Antibody variants against a bacterial pyridoxamine 5'-phosphate oxidase domain protein

A methionine sat on a strand in this binding site, with two phenylalanines and a leucine from the antibody gathered around it. It belonged to our target, a bacterial pyridoxamine 5'-phosphate oxidase N-terminal domain-containing protein. All the structures and binding outcomes here were estimated by computation, and none was measured.

The target had this sequence: MNLKDYFENNKGRGILATADKEGKVDVAVFSRPHIMDEETIAFIMPDRLTHHNLQSNNHAAYLFMEDGPEYKGVRLFLSKFREEKDTELLHSIRRRRYSSKEETEEEPRFLVFFKVDKILPLIGAGDK

The starting binder was this antibody Fv: VH: QVELVQSGAEVKKPGESLKISCKGSGYSFSVYAIGWVRQAPGKGLEWMGIILLSFGFIRYSPSFQGQVTISADKSISTAYLQWSSLKASDTAMYYCARYGLLGKSFNLDYWGQGTLVTVSS VL: DIALTQPASVSGSPGQSITISCTGTSSDVEYINYISWYQQHPGKAPKLMIYEVSKRLSGVSNRFSGSKSGNTASLTISGLQAEDEADYYCSSFIFKDIIEVFGGGTKLTVL

This is the structural model for those sequences.
């Protein structure tokens, strides 16, 4: 699947699931990921519970539900491998996606990189 | 297979403009970043800049900021390096290379064959 | 500002081991964790050999190995062969600044 084409051609809502080192789960609303290459995505996140969980547990899942009456979409299974704070790329991405006035520029933001381990449909056989 | 094919050698005079090309094939061109690297005769590799095609973001080495323009046309899978006014000191080999995320960082995993630019008075 | 310093040249005889150093100028050693090594034969484009300090690309001989200590990364070539004669560059991509830094290059001569 070409994730860049997929997210460019589909509107919807996304949720990123994370967990702490003990497996206590959290979910948060996240817009579409930034595609880095065929196997790599990134999310921008503040220093809150999602980011905190990713400091001790690199595993995450991104659920994307396409707009419309049917349950169509994808589930991305993710492994964090890198993050950056205050990068020039991060500032460029924030200007285009969120408008600079909407983001508290004083609040720390992180660009967090994930390998895409597996892609499953939103609904259907999730085995393997 | 991943391939980057650059335009042919150029012989130019000072003050002339030039645009050289780098065409990618065998991969999703618009997803991967492209870097440009200069090598003057007998000298080492100098990083010139990057185009992050997925983000529409261009970053230049401070040494080359304002000296060249990096661009791309995704519809034909081609990146460009361009001068508005060449100098004799622009005589060099110019490589394009693709950035891959091998492991945890960007690496120039596939290189074009190079474009020799000769600027003589 | 980050710079990578390499010796201008190194030499060795066939069968020996040689080491090429790559030393950063910053006390922040994080960028050393992401050093790559490129080999360039005369008239050819550079070729990525090693990434992330010590990881070899598929098809690269295990005679090539990478390591680091502090702010210095090293490329070691064991069982030196005539075809190893080339220029070698270390580099690191700095995500914070979105820049690549190349070392000055090292010419390896096989005696």
């Amino acid at each position: 699947m070409n994730l860049k084409d997929y997210f460019e051609n589909n509107k919807g809502r996304g949720i990123l699931a994370t967990a702490d080192k003990e497996g206590k789960v959290d979910v948060a609303v996240f817009s579409r990921p930034h595609i880095m290459d065929e196997e790599t995505i990134a999310f921008i996140m503040p220093d809150r519970l999602t980011h905190h969980n990713l400091q001790s547990n690199n595993h995450a899942a991104y659920l994307f539900m396409e707009d419309g009456p049917e349950y169509k979409g994808v589930r991305l299974f993710l492994s964090k491998f890198r993050e950056e704070k205050d990068t020039e790329l991060l500032h460029s991405i924030r200007r285009r996606r969120y408008s600079s006035k909407e983001e508290t520029e004083e609040e720390p933001r992180f660009l967090v990189f994930f390998k895409v381990d597996k892609i499953l449909p939103l609904i259907g056989a999730g085995d393997k | 297979q991943v391939e980057l094919v650059q335009s042919g050698a150029e012989v130019k005079k000072p003050g002339e403009s030039l645009k050289i090309s780098c065409k990618g094939s065998g991969y999703s061109f618009s997803v991967y970043a492209i870097g440009w690297v200069r090598q003057a005769p007998g000298k080492g590799l100098e990083w010139m800049g990057i185009i992050l095609l997925s983000f529409g973001f261009i970053r230049y080495s401070p040494s080359f900021q304002g000296q060249v323009t990096i661009s791309a046309d995704k519809s034909i899978s081609t990146a460009y390096l361009q001068w508005s006014s060449l100098k004799a000191s622009d005589t060099a080999m110019y490589y394009c290379a693709r950035y891959g995320l091998l492991g945890k960082s960007f690496n120039l995993d596939y290189w074009g064959q190079g474009t020799l630019v000769t600027v003589s008075s | 500002d980050i710079a990578l310093t390499q010796p201008a040249s190194v030499s060795g005889s066939p069968g020996q081991s040689i080491t090429i150093s790559c030393t950063g100028t910053s006390s922040d050693v994080e960028y050393i964790n992401y050093i790559s090594w490129y080999q360039q034969h005369p008239g050819k484009a550079p070729k990525l050999m090693i990434y992330e300090v010590s990881k070899r690309l598929s098809g690269v001989s295990n005679r090539f190995s990478g390591s680091k200590s502090g702010n210095t990364a090293s490329l070691t070539i064991s069982g030196l062969q005539a075809e190893d004669e080339a220029d070698y560059y270390c580099s690191s991509f700095i995500f914070k600044d979105i820049i690549e830094v190349f070392g000055g290059g090292t010419k390896l001569t096989v005696l």

Numbering runs sequentially along each chain. Binder residues carry the label VH or VL, and unlabelled ones, like that methionine, M36, are the target's. At the outset, the VH loops covered the stretch from H34 to E38 and the helix around L89, while VL lay over R82, E84 and F113.

In the first trial, VL N33→D gave predicted binding on par with the start. Neither the asparagine nor the aspartate at this CDR-L1 position kept a contact with the target, so the added charge probably had little to act on. The change was not kept.

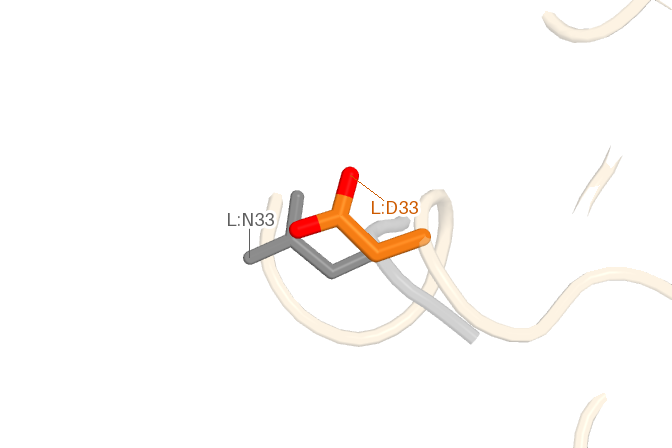
VL N33→D is shown with the old side chain gray and the new one orange; target residues, blue in close-ups, are too distant to appear here. Throughout, dashed lines are the polar contacts of just the one model drawn; the discussion ignores those that don't recur across predictions.

VH F55→Q was predicted to reduce affinity. In CDR-H2, the phenylalanine had rested against H34, M36, L89 and I93, with its backbone hydrogen-bonded to R96. The glutamine variant could not be placed reliably, so we can only infer that a polar amide suited this largely greasy patch poorly. The phenylalanine stayed.

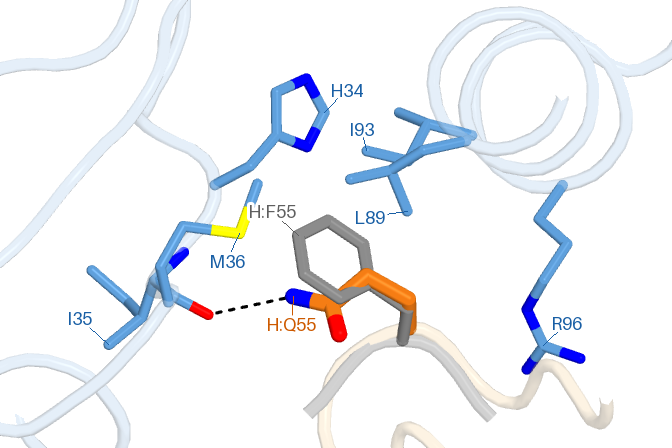
VH F55→Q is shown with target H34, I35, M36, L89, I93 and R96.

Next door, VH S54→I left the binder likely looser than the best design so far. The serine had made a hydrogen bond to the backbone of I35, and another from its own backbone to K4. No trustworthy geometry emerged for isoleucine, but it is larger and has no hydroxyl, and either difference could have mattered. It was dropped.

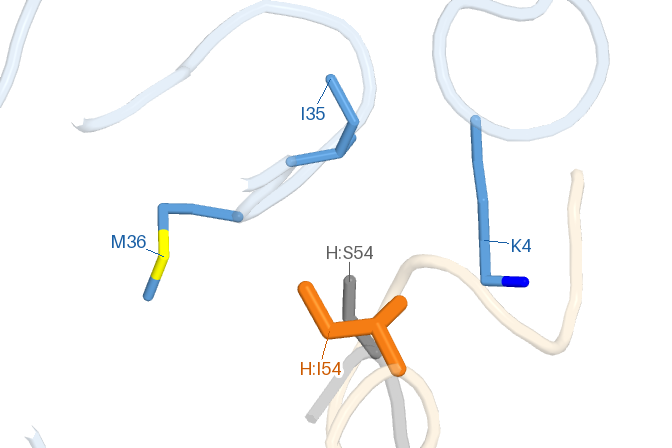
VH S54→I is shown with target K4, I35 and M36.

With VH F57→L, also in CDR-H2, the binder was expected to track the best design so far closely. The ring had covered E88, L89 and S92, whereas leucine reached only S92, and VH L52 lost its contact with L89. Meanwhile E88 gained a salt bridge with VH R59 and packing from VL I98. These shifts may have cancelled out, and the phenylalanine was retained.

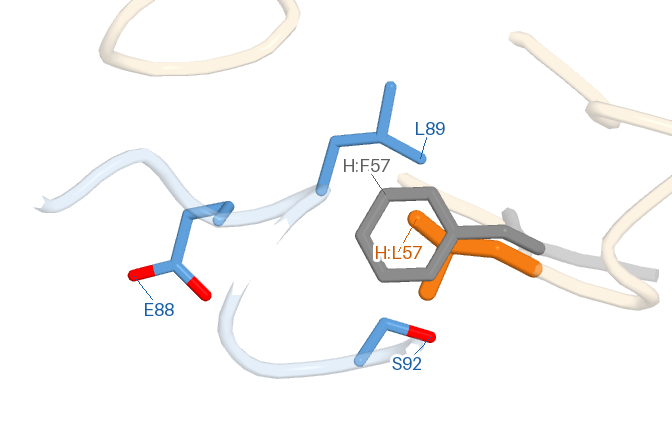
VH F57→L is shown with target E88, L89 and S92.

For VH L101→H, in CDR-H3, the modelled interface bound worse. Leucine had nestled against M36, D37 and T40 while its backbone bonded to D37 and K115. Where histidine would sit was uncertain, though its flat, polar ring plausibly fitted less well than an aliphatic chain. The change was set aside.

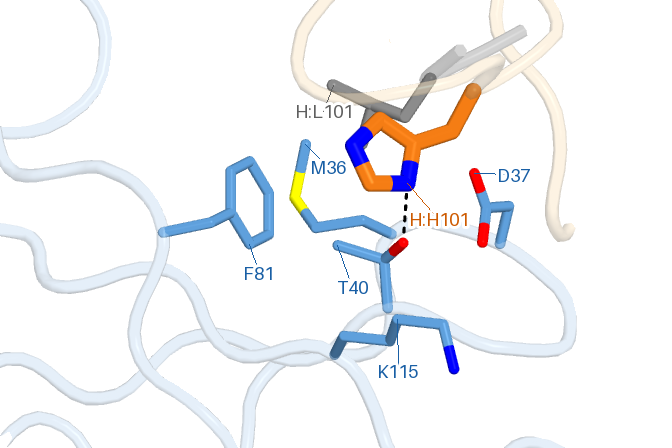
VH L101→H is shown with target M36, D37, T40, F81 and K115.

Then came VL Y34→V, whose computed binding was weaker than that of the best design so far. This CDR-L1 tyrosine had lain against R82, as aromatic rings often do with arginine. Valine may have been too short to do the same, although its structure was too doubtful to tell. The tyrosine remained.

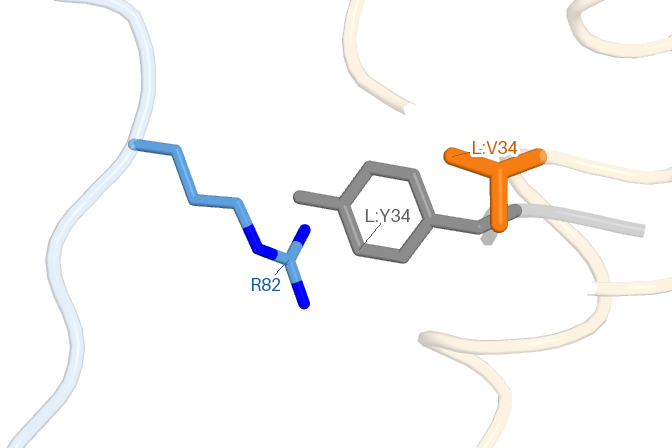
VL Y34→V is shown with target R82.

Back in CDR-H3, VH K104→M was an affinity-reducing change in the prediction. The lysine had leaned on F81 and made a backbone hydrogen bond to R82. Methionine offers similar length without the charge, but it yielded no dependable structure, and the old contacts did not explain the loss.

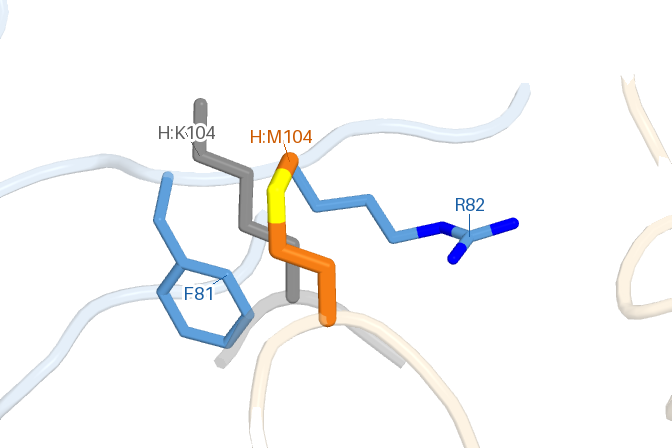
VH K104→M is shown with target F81 and R82.

At the same position, VH K104→F likely loosened binding relative to the best design so far. A ring could in principle have taken over the packing on F81, but its placement was unresolved. With both hydrophobic replacements faring worse, the lysine's charge or polarity may have mattered, and neither was kept.

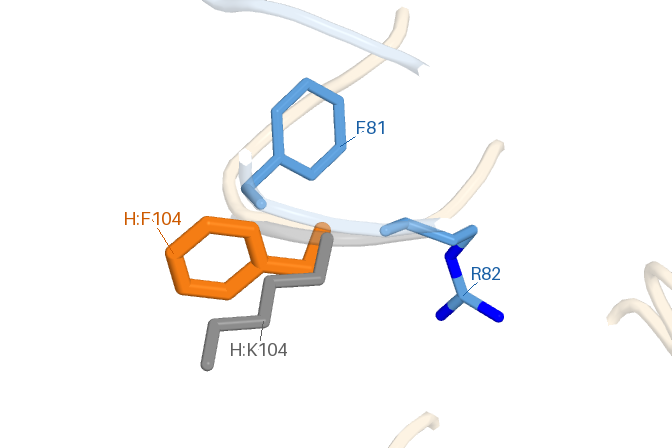
VH K104→F is shown with target F81 and R82.

With VH G100→K included, the binder was predicted to outbind the best design so far, still the start, by a wide margin. The CDR-H3 glycine had made no lasting contact. Lysine formed a salt bridge with E39, and VH S28 gained packing on E38. A long, positive side chain suits this acidic loop, which probably explained the gain. The change was carried forward.

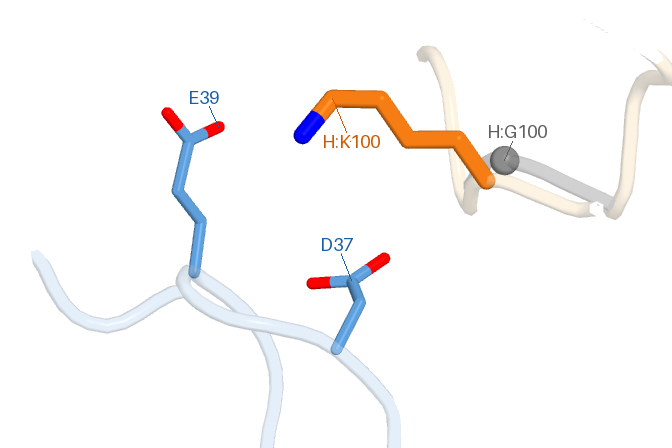
VH G100→K is shown with target D37 and E39.

On that new background, VH F55→I made no real difference to modelled binding. Isoleucine kept the contact with I93 and the backbone bond to R96, but gave up H34, M36 and L89. VH L101 also came away from F81, and VL F95 and VL K96 lost backbone bonds to T87. The contacts did not explain why this cost so little. The change was not adopted.

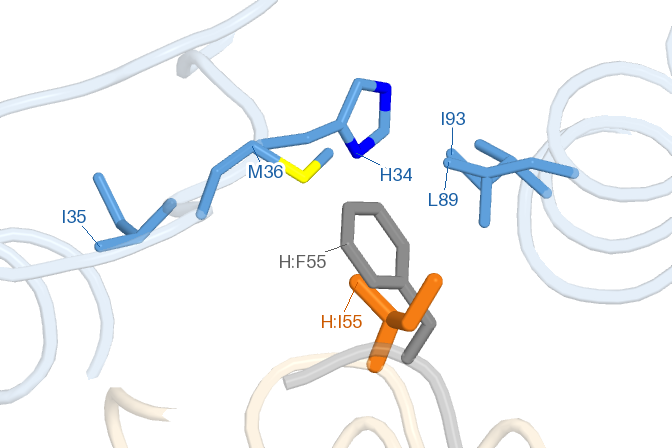
VH F55→I is shown with target H34, I35, M36, L89 and I93.

The VH S54→T variant had predicted binding level with that of the best design so far. Threonine, which shares serine's hydroxyl, preserved the hydrogen bond to the backbone of I35. That may have been enough, even though the VH L101 contact with F81 and the VL backbone bonds to T87 disappeared. Serine stayed in place.

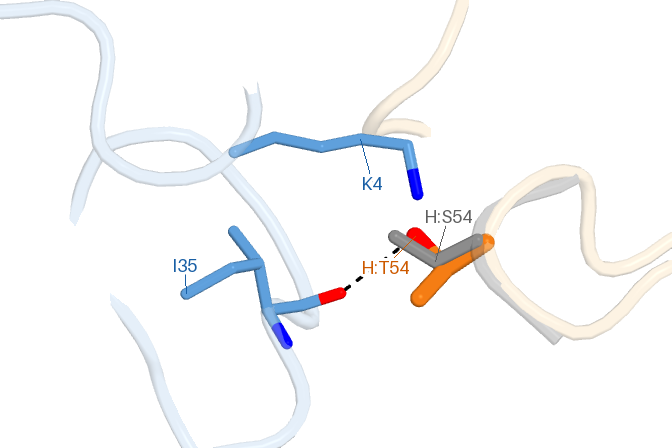
VH S54→T is shown with target K4 and I35.

VH L101→I was computed to enhance affinity. In the best design so far, leucine had touched M36, T40 and F81. Isoleucine let go of M36 but held the others, along with the backbone bonds to D37 and K115. Elsewhere, VL K96 gained a hydrogen bond to the backbone of K85, while backbone bonds from VH S28 to E38 and VH G56 to R96 were lost. Given the histidine result, the position seemed to prefer an aliphatic residue, though the contacts left isoleucine's advantage unexplained. It was carried forward alongside VH K100.

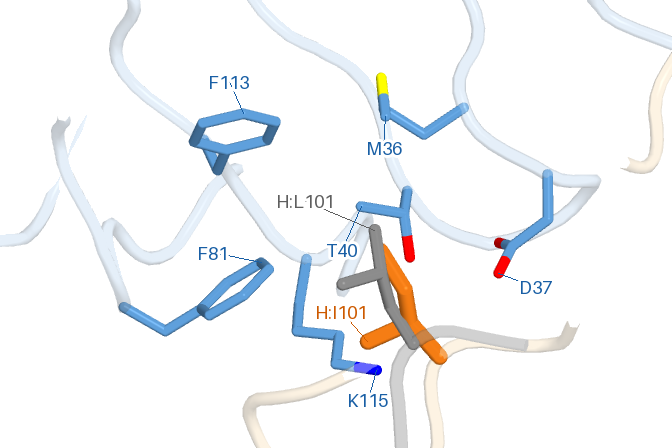
VH L101→I is shown with target M36, D37, T40, F81, F113 and K115.

VH F55→A left the binder likely on par with the best design so far. In place of the ring's broad contacts, alanine only grazed I93. VH F106 also lost M36, and VL K96 lost its bond to K85. Since isoleucine and alanine were tolerated, while glutamine on an earlier background was not, being nonpolar may have counted for more than size here. The design kept its phenylalanine.

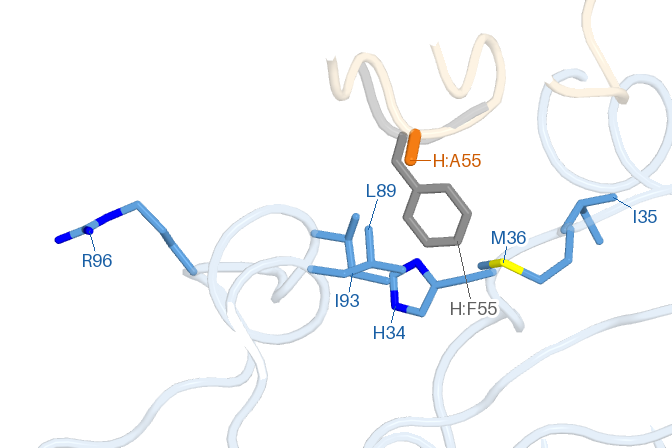
VH F55→A is shown with target H34, I35, M36, L89, I93 and R96.

Carrying VH S54→R, the binder was expected to underperform the best design so far. Serine's hydrogen bonds to K4 and I35 gave way to packing on I35 and a salt bridge with E8, and the new positive charge sat close to that of K4. VH R59 gained a salt bridge with E88, but VH S28 and VH V31 lost contacts with E38, as did VH F55 with L89. Repulsion may have contributed, though the simplest reading of all the variants here was a preference for a small residue with a hydroxyl. Arginine was dropped.

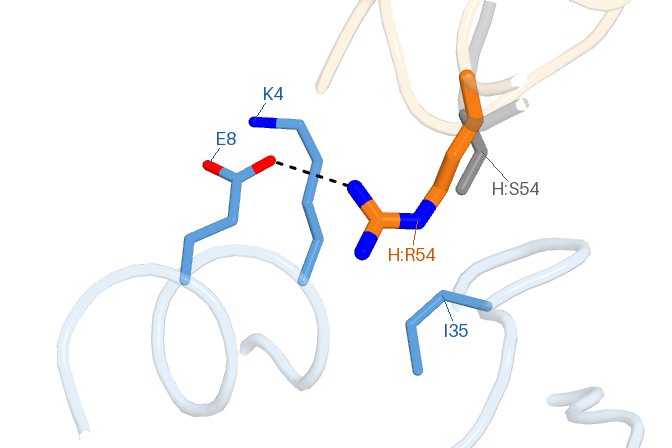
VH S54→R is shown with target K4, E8 and I35.

For VH S105→R, in CDR-H3, the predicted interface bound far worse. Serine had just brushed R82, whereas arginine pressed against it, positive charge beside positive charge. R82 gained a salt bridge with VL E30 but lost its contacts with VH K104 and VL Y34. Farther off, VH G56 regained its bond to R96 and VL K96 lost its bond to K85. Crowding and repulsion probably disturbed the arrangement around R82, and the change was discarded.

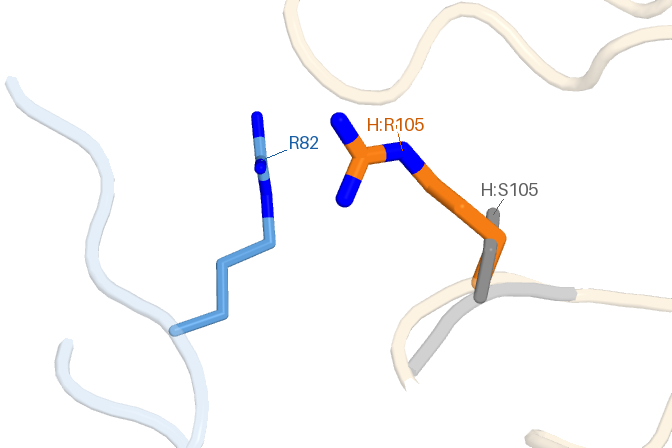
VH S105→R is shown with target R82.

The VH V31→S variant, in CDR-H1, had stronger computed binding than the best design so far. Valine had touched K4, D37 and E38. Serine stayed against D37 and formed a backbone-to-backbone hydrogen bond with it. VH S54 gained packing on I35, and VH S28 now bonded to E38 through its backbone instead of its side chain. The smaller residue perhaps let the main chains draw closer. This change was kept.

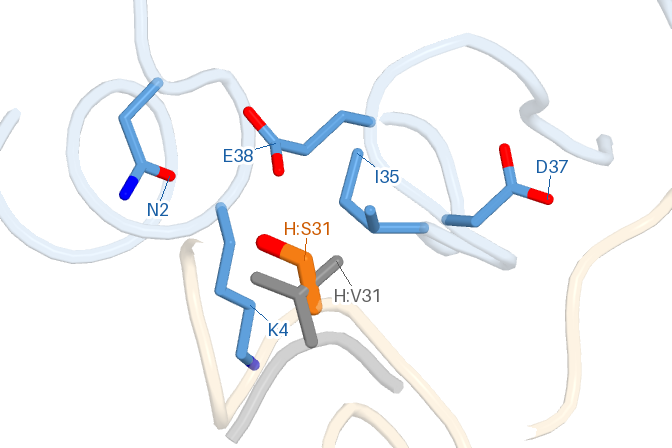
VH V31→S is shown with target N2, K4, I35, D37 and E38.

The best design overall thus combined VH G100→K, VH L101→I and VH V31→S. It ranked far above the start in predicted binding, and its interface was modelled with confidence.

This was its sequence: VH: QVELVQSGAEVKKPGESLKISCKGSGYSFSSYAIGWVRQAPGKGLEWMGIILLSFGFIRYSPSFQGQVTISADKSISTAYLQWSSLKASDTAMYYCARYKILGKSFNLDYWGQGTLVTVSS VL: DIALTQPASVSGSPGQSITISCTGTSSDVEYINYISWYQQHPGKAPKLMIYEVSKRLSGVSNRFSGSKSGNTASLTISGLQAEDEADYYCSSFIFKDIIEVFGGGTKLTVL

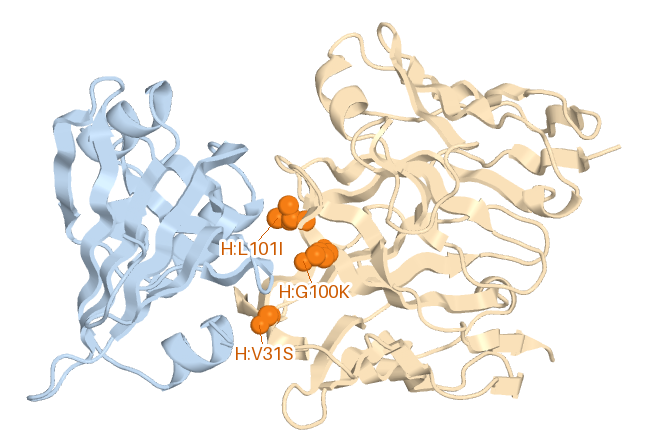
The whole final complex is shown with the target pale blue, the binder pale orange and the side chains that differ from the start as orange spheres.

So what did this target want from a binder? The predictions chiefly favored a close match to the acidic run from D37 to E39. That meant a lysine at VH 100 to pair with E39, an aliphatic residue at VH 101, preferably isoleucine, with its backbone bonded to D37 and K115, and a small serine at VH 31 beside the main chain of D37. Around those, they favored serine or threonine at VH 54, lysine at VH 104 against F81, and tyrosine at VL 34 against R82. The side toward the L89 helix was more forgiving, accepting nonpolar residues of several sizes at VH 55 and leucine at VH 57.

The predictions argued against bulky residues at VH 54, glutamine at VH 55, histidine at VH 101, hydrophobic replacements at VH 104 and valine at VL 34. Most strongly, they argued against a large positive side chain at VH 105, next to the target's R82.